# Designing a nanobody against an antibiotic biosynthesis monooxygenase

This site on an Actinomycetota antibiotic biosynthesis monooxygenase poses a problem of mixed chemistry. Its largely helical surface sets methionine, valine and tryptophan among charged side chains, beside a hydrophobic stretch of strand. A binder must cover the nonpolar groups without stripping water from charges it cannot pair. All structures and binding outcomes here are computed predictions, not assay results.

Target sequence: MDPLYLVAVIKPKAEGAATVREFLDSMIAATRDEDGCEMYDLVVGDDDPSTWLMIEKWSSREHWDAHMVTPHVAKGNEALAGLLREPTELRFYSAK

Starting nanobody: EVQLVESGGGLVQAGGSLRLSCVASGIISSSGPMAWYRQPPGNERDWVATIFRRRTSYADSVKGRFTVSRDNAKNTLYLQMNSLEPEDTATYYCWDNWNQIWGQGTLVTVSS

Folding the sequences together gives this model.
Amino acid sequence: MDPLYLVAVIKPKAEGAATVREFLDSMIAATRDEDGCEMYDLVVGDDDPSTWLMIEKWSSREHWDAHMVTPHVAKGNEALAGLLREPTELRFYSAK
Amino acid sequence: EVQLVESGGGLVQAGGSLRLSCVASGIISSSGPMAWYRQPPGNERDWVATIFRRRTSYADSVKGRFTVSRDNAKNTLYLQMNSLEPEDTATYYCWDNWNQIWGQGTLVTVSS
Repeated sequence: MDPLYLVAVIKPKAEGAATVREFLDSMIAATRDEDGCEMYDLVVGDDDPSTWLMIEKWSSREHWDAHMVTPHVAKGNEALAGLLREPTELRFYSAK
Repeated sequence: EVQLVESGGGLVQAGGSLRLSCVASGIISSSGPMAWYRQPPGNERDWVATIFRRRTSYADSVKGRFTVSRDNAKNTLYLQMNSLEPEDTATYYCWDNWNQIWGQGTLVTVSS
């Protein structure tokens, strides 16, 4: 199985950032317990602190597909509704 | 422009069944997660079910009674609801994760 790397680009509205952060903290804890989650780190852009990235590595595409149907991802969809400046963007990568 | 339109809601007696549909009026993300949520009267929106590729998942309160499916040729997401109970009364919404859009909702009322 080939590992999957991806970056989720998260752009909270200024007035929603604290709420988004609290929810992401709980989602990080749940996600790191999932089978195949090798990396799940929230980072901030030094040049643009209003943009956050979730840096992710999964043992395989199948593991990430399973992650996407978990209850904690689903709760995030509702909890973050209306709190983002833009839809969360997913960028997929492969190891070189 | 992409819109999601739910239909199939209505009044049904407890123990009955309904099938909800969610039709996209533009290009949908057939490769992305889609989900059903519901909002009971006076309450917050709760997750019901998610489908992504061949995987499905369900909230504990609906497992064994509800089935989510989709027909990519028709750009349609379905929710088959069986053994309905009064606590299933809610407005049901579909959600397209990659486009980050909600449908307008369809009301389901389950009478005892």

Numbering is sequential along each chain and follows no antibody scheme. Initially, the nanobody's second binding loop, CDR2, lies along target residues R61 to V69, while CDR1 meets target M68 and CDR3 reaches target W64, N77, P87, L90 and F92. Nanobody framework residues Y37 and W47 sit around target A74. Each round makes replacements in the template, the best nanobody so far.

Round 1. In silico, the P33Q/F52L/W98Y variant's affinity declines sharply relative to the template. In the template, P33 rests on target M68, F52 on target W64, D65 and M68, and W98 on target W64, L90 and F92. The variant has no reliable modelled placement. Much nonpolar packing is altered at once, so no single replacement can be blamed.

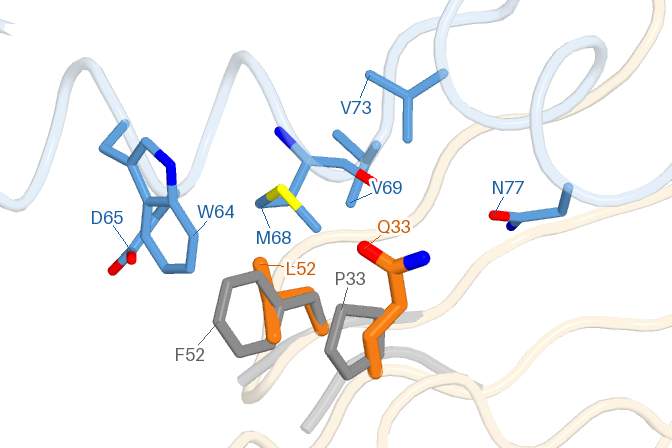
F52L and P33Q are overlaid on the template's pose near target W64, D65 and M68, with old side chains gray, new ones orange and target residues blue. In every panel, a dashed line is a polar contact in that particular model; some don't hold up in repeat predictions, and the text doesn't count them.

Round 2. The R53D replacement greatly reduces predicted affinity for the target. Template R53 forms a salt bridge with target D65, despite lying near the positive target R61. The variant cannot be placed with confidence, but aspartate would set one negative charge against another, a plausible cause of the loss.

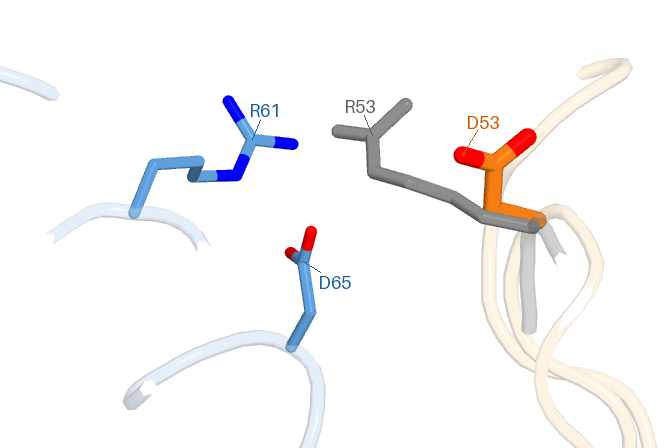
R53D is shown beside target R61 and D65.

Round 3. With R55T/W95Y, modelled binding drops. Like the arginine, T55 lies against target D65, A66 and V69, but it lacks the salt bridge to target E62. Y95 only grazes target N77 and E78, where W95 rested against N77. The nanobody shifts: its N97 and W102 gain contact with target N77 and E78 respectively, while its Y37 loses a hydrogen bond to N77 and its Q100 leaves target P87. The two replacements' effects cannot be separated.

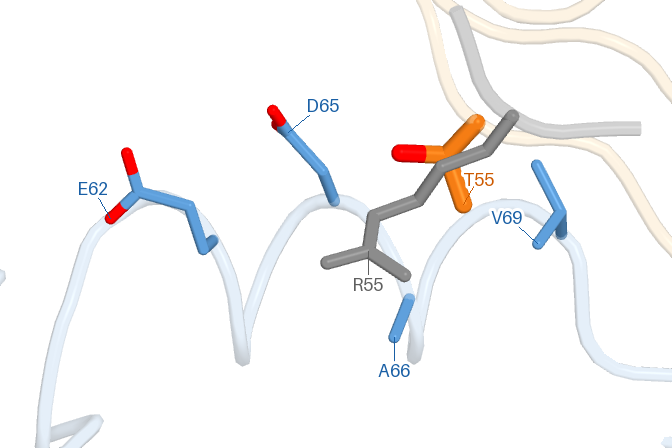
R55T is shown with target E62, D65, A66 and V69.

Round 4. According to the prediction, the R53Y/R55K/N99R variant binds far worse than the template. Both arginines that pair with target D65 and E62 are replaced, although lysine keeps a positive charge, and a long cation replaces N99 at the edge of target P87. No dependable pose emerges to show which change matters.

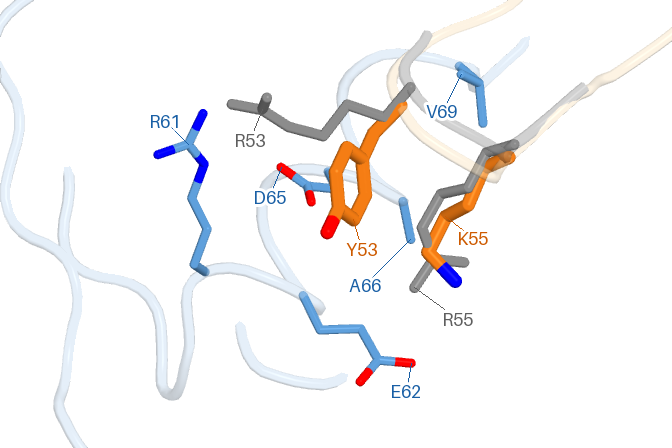
R53Y and R55K are shown near target R61, E62 and D65.

Round 5. Variant F52Y/S57K behaves in the model as a severely compromised binder. Template F52 lies on target W64, D65 and M68, and S57 hydrogen-bonds to the backbone of target V69. An added hydroxyl or a long charged chain may be hard to accommodate so near the helix, but the variant's position is too uncertain to tell.

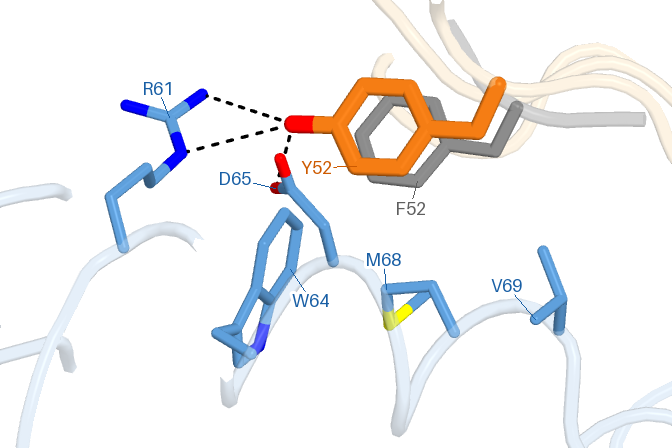
F52Y is shown against target W64, D65 and M68.

Round 6. In silico, the R53N variant's affinity is on par with that of the template, which stays unchanged. N53 trades the salt bridge to target D65 for a hydrogen bond and removes the like charge near target R61. Read alongside R53D, this suggests that D65 needs a compatible polar partner, though not necessarily a charged one.

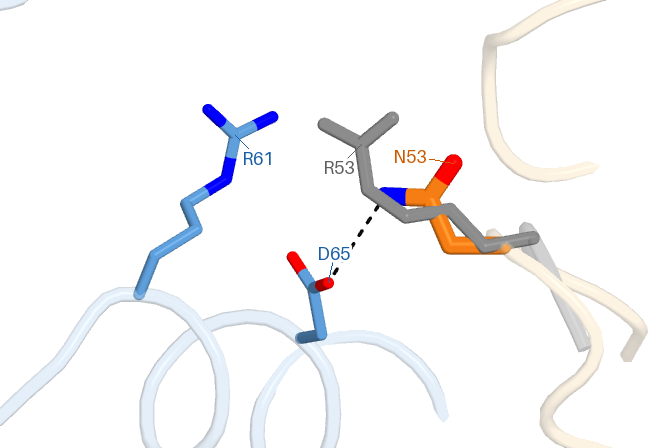
R53N is shown beside target R61 and D65.

Round 7. The F52L/S57P pair greatly reduces predicted affinity. Leucine replaces the ring lying on target W64, D65 and M68, and proline replaces the serine bonded to the backbone of target V69. Proline cannot donate a hydrogen bond and restricts the chain's shape, so it may disturb CDR2, but there is no trustworthy pose to confirm this.

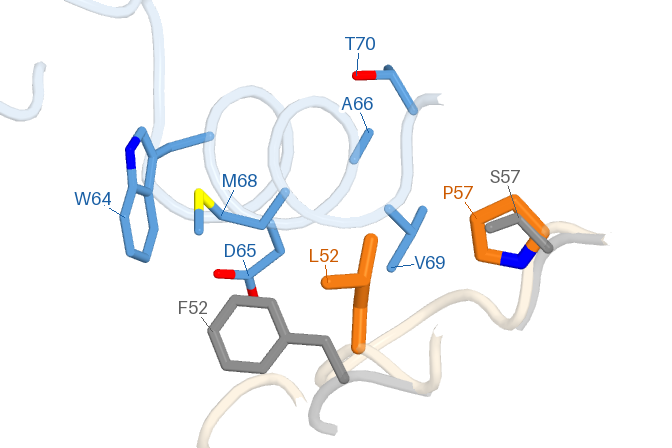
F52L and S57P are overlaid on the template's pose near target W64, M68 and V69.

Round 8. With T50I/F52V/R53Y, modelled binding drops steeply. Template T50 touches target V69, F52 covers the patch around target M68, and R53 pairs with target D65. The replacements reshape much of CDR2's contact face together, and the new contacts cannot be assigned.

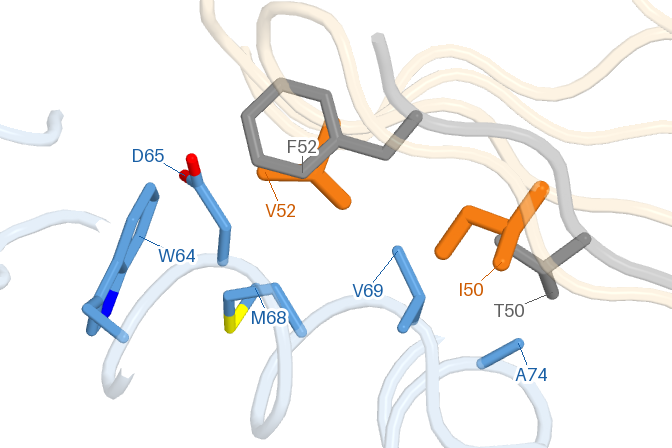
T50I and F52V are shown with target W64, M68 and V69.

Round 9. According to the prediction, the N99T variant binds better than the template, and it becomes the new template. Both asparagine and threonine at this CDR3 position merely brush target P87, so the contacts do not explain the gain. The branched threonine might favor a useful loop shape.

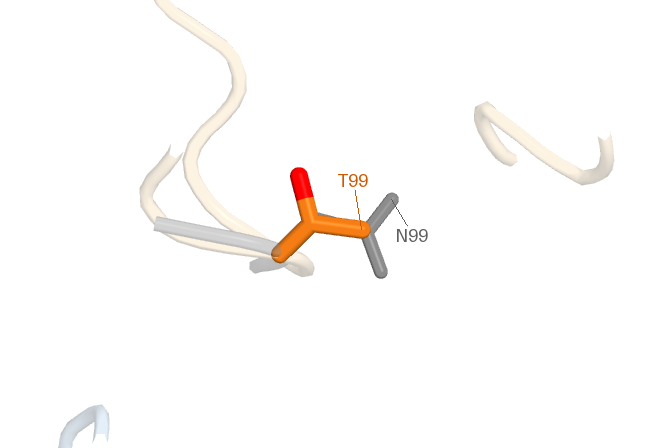
N99T is shown with no target residue near enough to draw.

Round 10. Variant T50Q/F52Y behaves as a much weaker binder in the model. Glutamine lengthens the compact side chain against target V69, and tyrosine again adds a hydroxyl near target W64 and M68. Crowding or burial of polar groups could be responsible, although the bound arrangement is unresolved.

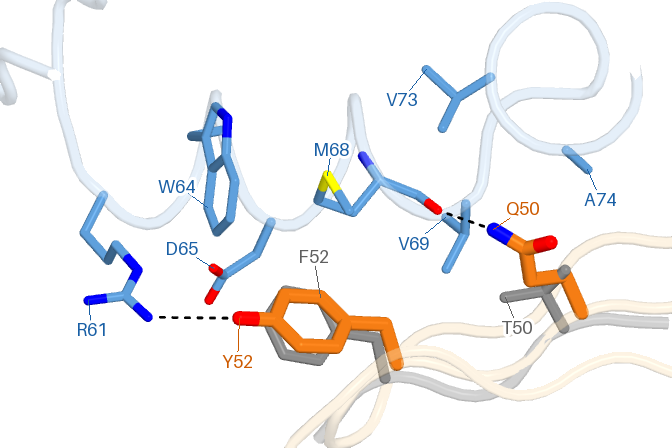
T50Q and F52Y are shown with target W64, M68 and V69.

Round 11. In silico, the P33L/F52V variant's affinity falls far below the template's. P33 and F52 of the template both lean on target M68. Leucine removes proline's backbone constraint, and valine has less reach than phenylalanine. Either might spoil the fit around the methionine, but the model settles on no credible pose.

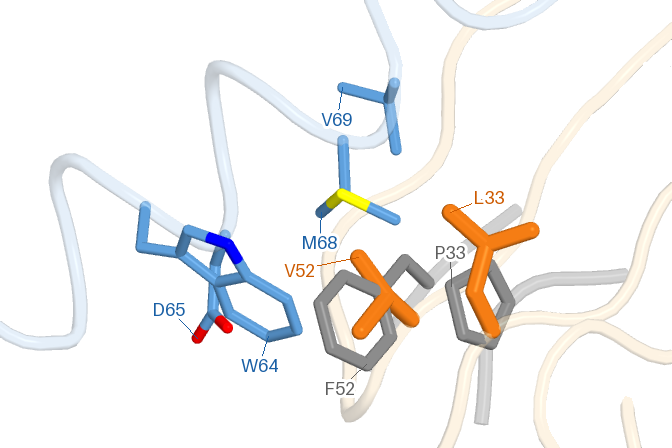
P33L and F52V are shown around target W64, D65 and M68.

Round 12. The P33M/N97F pair greatly reduces predicted affinity. M33 keeps contact with target M68, and F97 settles on target M68 and L90, which N97 only skimmed. Nanobody W102 also gains target A81. However, nanobody Y37 loses its packing against target A74 and its hydrogen bond to target N77, and nanobody R45 loses a salt bridge to target E78. The new hydrophobic contact seems to come at the framework's expense.

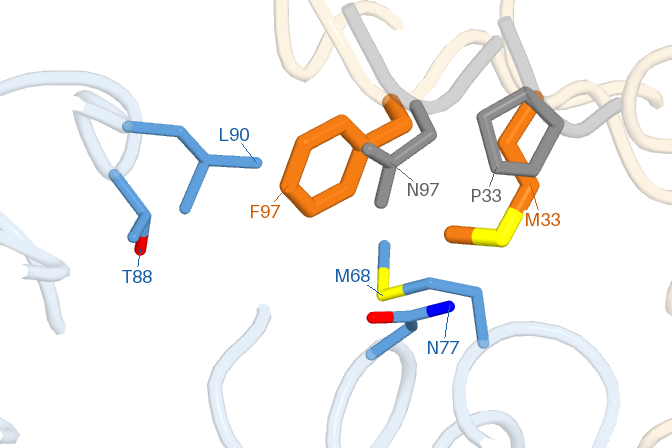
P33M and N97F are shown with target M68, N77 and L90.

Round 13. With G32Y, modelled binding holds steady, and the template is kept. G32 in CDR1 has no consistent target contact, whereas tyrosine reaches target L90 on the strand. An added contact need not be a net gain, perhaps because immobilizing a large side chain has its own cost.

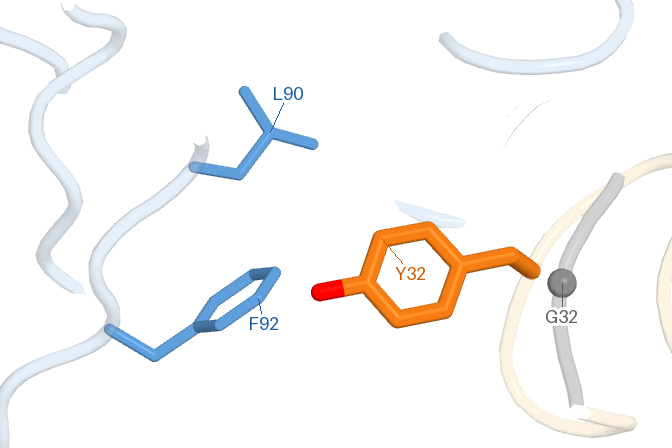
G32Y is shown near target L90 and F92.

Round 14. According to the prediction, the P33R/Q100I variant binds far worse than the template. Template Q100 lies against target P87 and T88 and hydrogen-bonds to the T88 backbone. Isoleucine's side chain cannot form such a bond, and arginine brings charge and bulk to the position facing target M68. Both are plausible liabilities, but the variant's placement is uncertain.

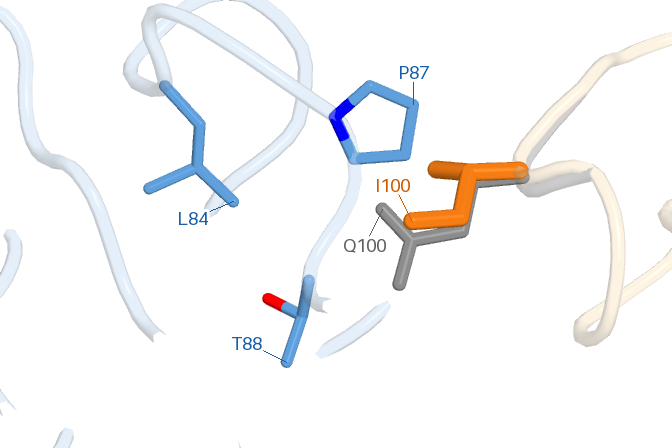
Q100I is overlaid on the template's pose near target L84, P87 and T88.

Round 15. Variant S31D/T56I/S57G behaves as an improved binder in the model, and all three replacements carry forward. D31, like the serine, makes no lasting contact, while I56 now just reaches target V69. G57 gives up serine's hydrogen bond and only grazes that valine. Nanobody R55 also loses its salt bridge to target E62, and nanobody Q100 its packing against target T88. These contacts do not account for the gain, though glycine may let the backbone relax.

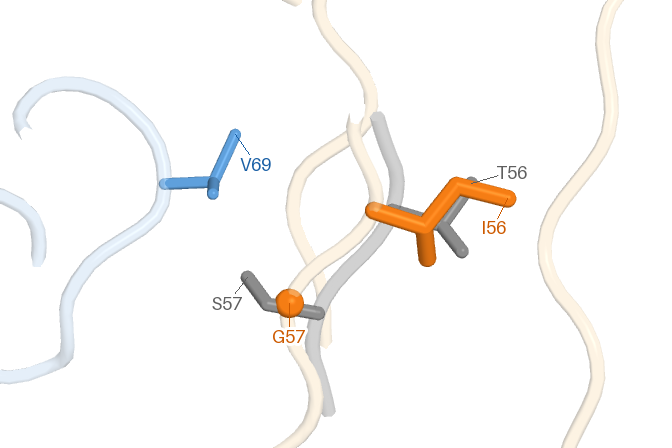
T56I and S57G are shown beside target V69.

Round 16. The R53Y replacement greatly reduces predicted affinity. Template R53 rests against target D65 and forms a salt bridge with it, whereas Y53 finds no stable contact. The salt bridge from nanobody R45 to target E78 also disappears. The rigid ring apparently cannot present its hydroxyl where arginine or asparagine meets D65.

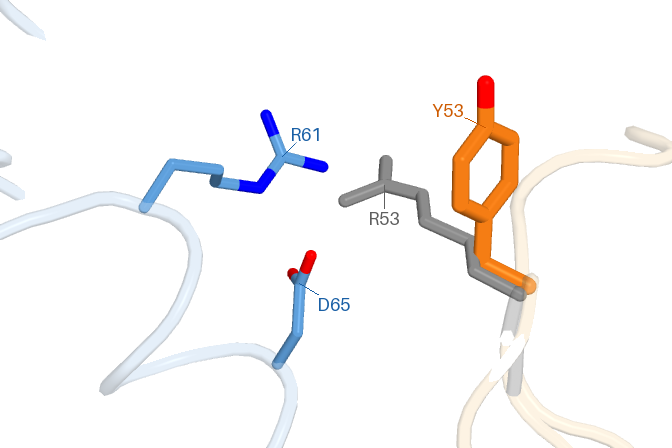
R53Y is shown beside target R61 and D65.

Round 17. With F52L/R55A, modelled binding rises, and the pair is adopted. L52 preserves phenylalanine's contacts with target W64, D65 and M68. A55 still touches target D65 and V69 but no longer A66. Nanobody R53 gains packing against target R61, and nanobody Q100 regains it against target T88. Smaller side chains may let CDR2 seat better, though neither earns the credit alone. Leucine's acceptability here suggests that the losses in rounds 1 and 7 depend on the accompanying replacements or the earlier template.

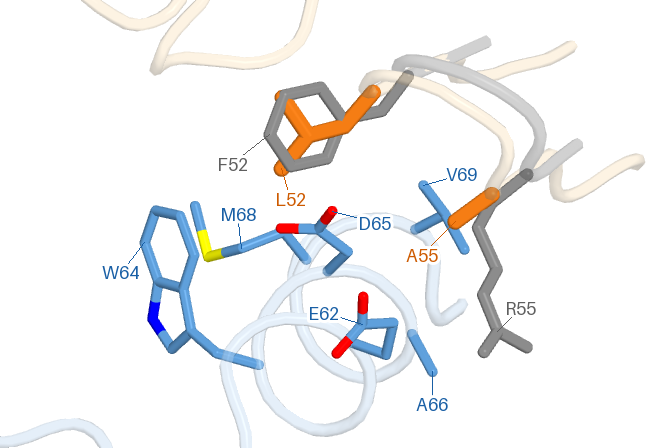
F52L and R55A are shown with target W64, D65, M68 and V69.

The best design overall carries S31D/F52L/R55A/T56I/S57G/N99T. It is predicted to bind far better than the starting nanobody, and its interface is modelled with confidence.

Final nanobody: EVQLVESGGGLVQAGGSLRLSCVASGIISSDGPMAWYRQPPGNERDWVATILRRAIGYADSVKGRFTVSRDNAKNTLYLQMNSLEPEDTATYYCWDNWTQIWGQGTLVTVSS

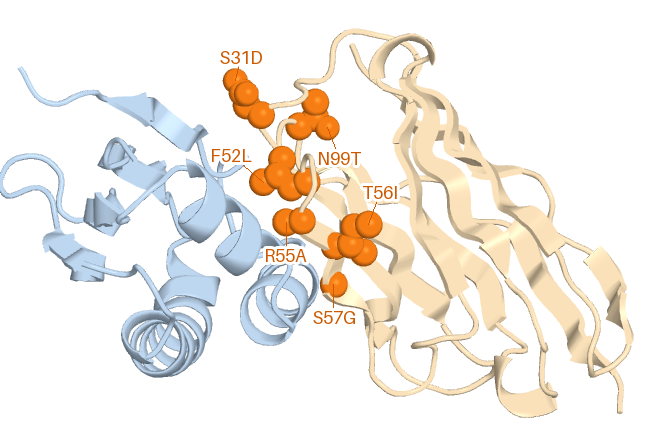
The final complex shows the target in pale blue and the nanobody in pale orange, with side chains that differ from the start as orange spheres.

For this target, the predictions favor nonpolar coverage of target M68 and its neighbors, supplied by nanobody P33 and by leucine or phenylalanine at position 52. Nanobody position 53 has the clearest requirement, a well-placed partner for target D65: arginine or asparagine serves, while aspartate and tyrosine are best avoided. Near target V69, the favored design uses compact T50, A55 and G57, and it needs no salt bridge to target E62. Threonine at nanobody position 99 is the only individually isolated gain.

The rest of the predicted interface pairs nanobody Y37 and R45 with target A74, N77 and E78 through polar bonds, and nanobody Q100 with the target T88 backbone. The nanobody's aromatic W47, W95 and W98 cover target P71, N77 and F92 respectively. Variants that replace nanobody P33 or T50, or put tyrosine or valine at 52, or lysine or proline at 57, all fare poorly, although these changes appear only in combinations. The predictions also discourage adding hydrophobic bulk where it costs the framework its polar contacts.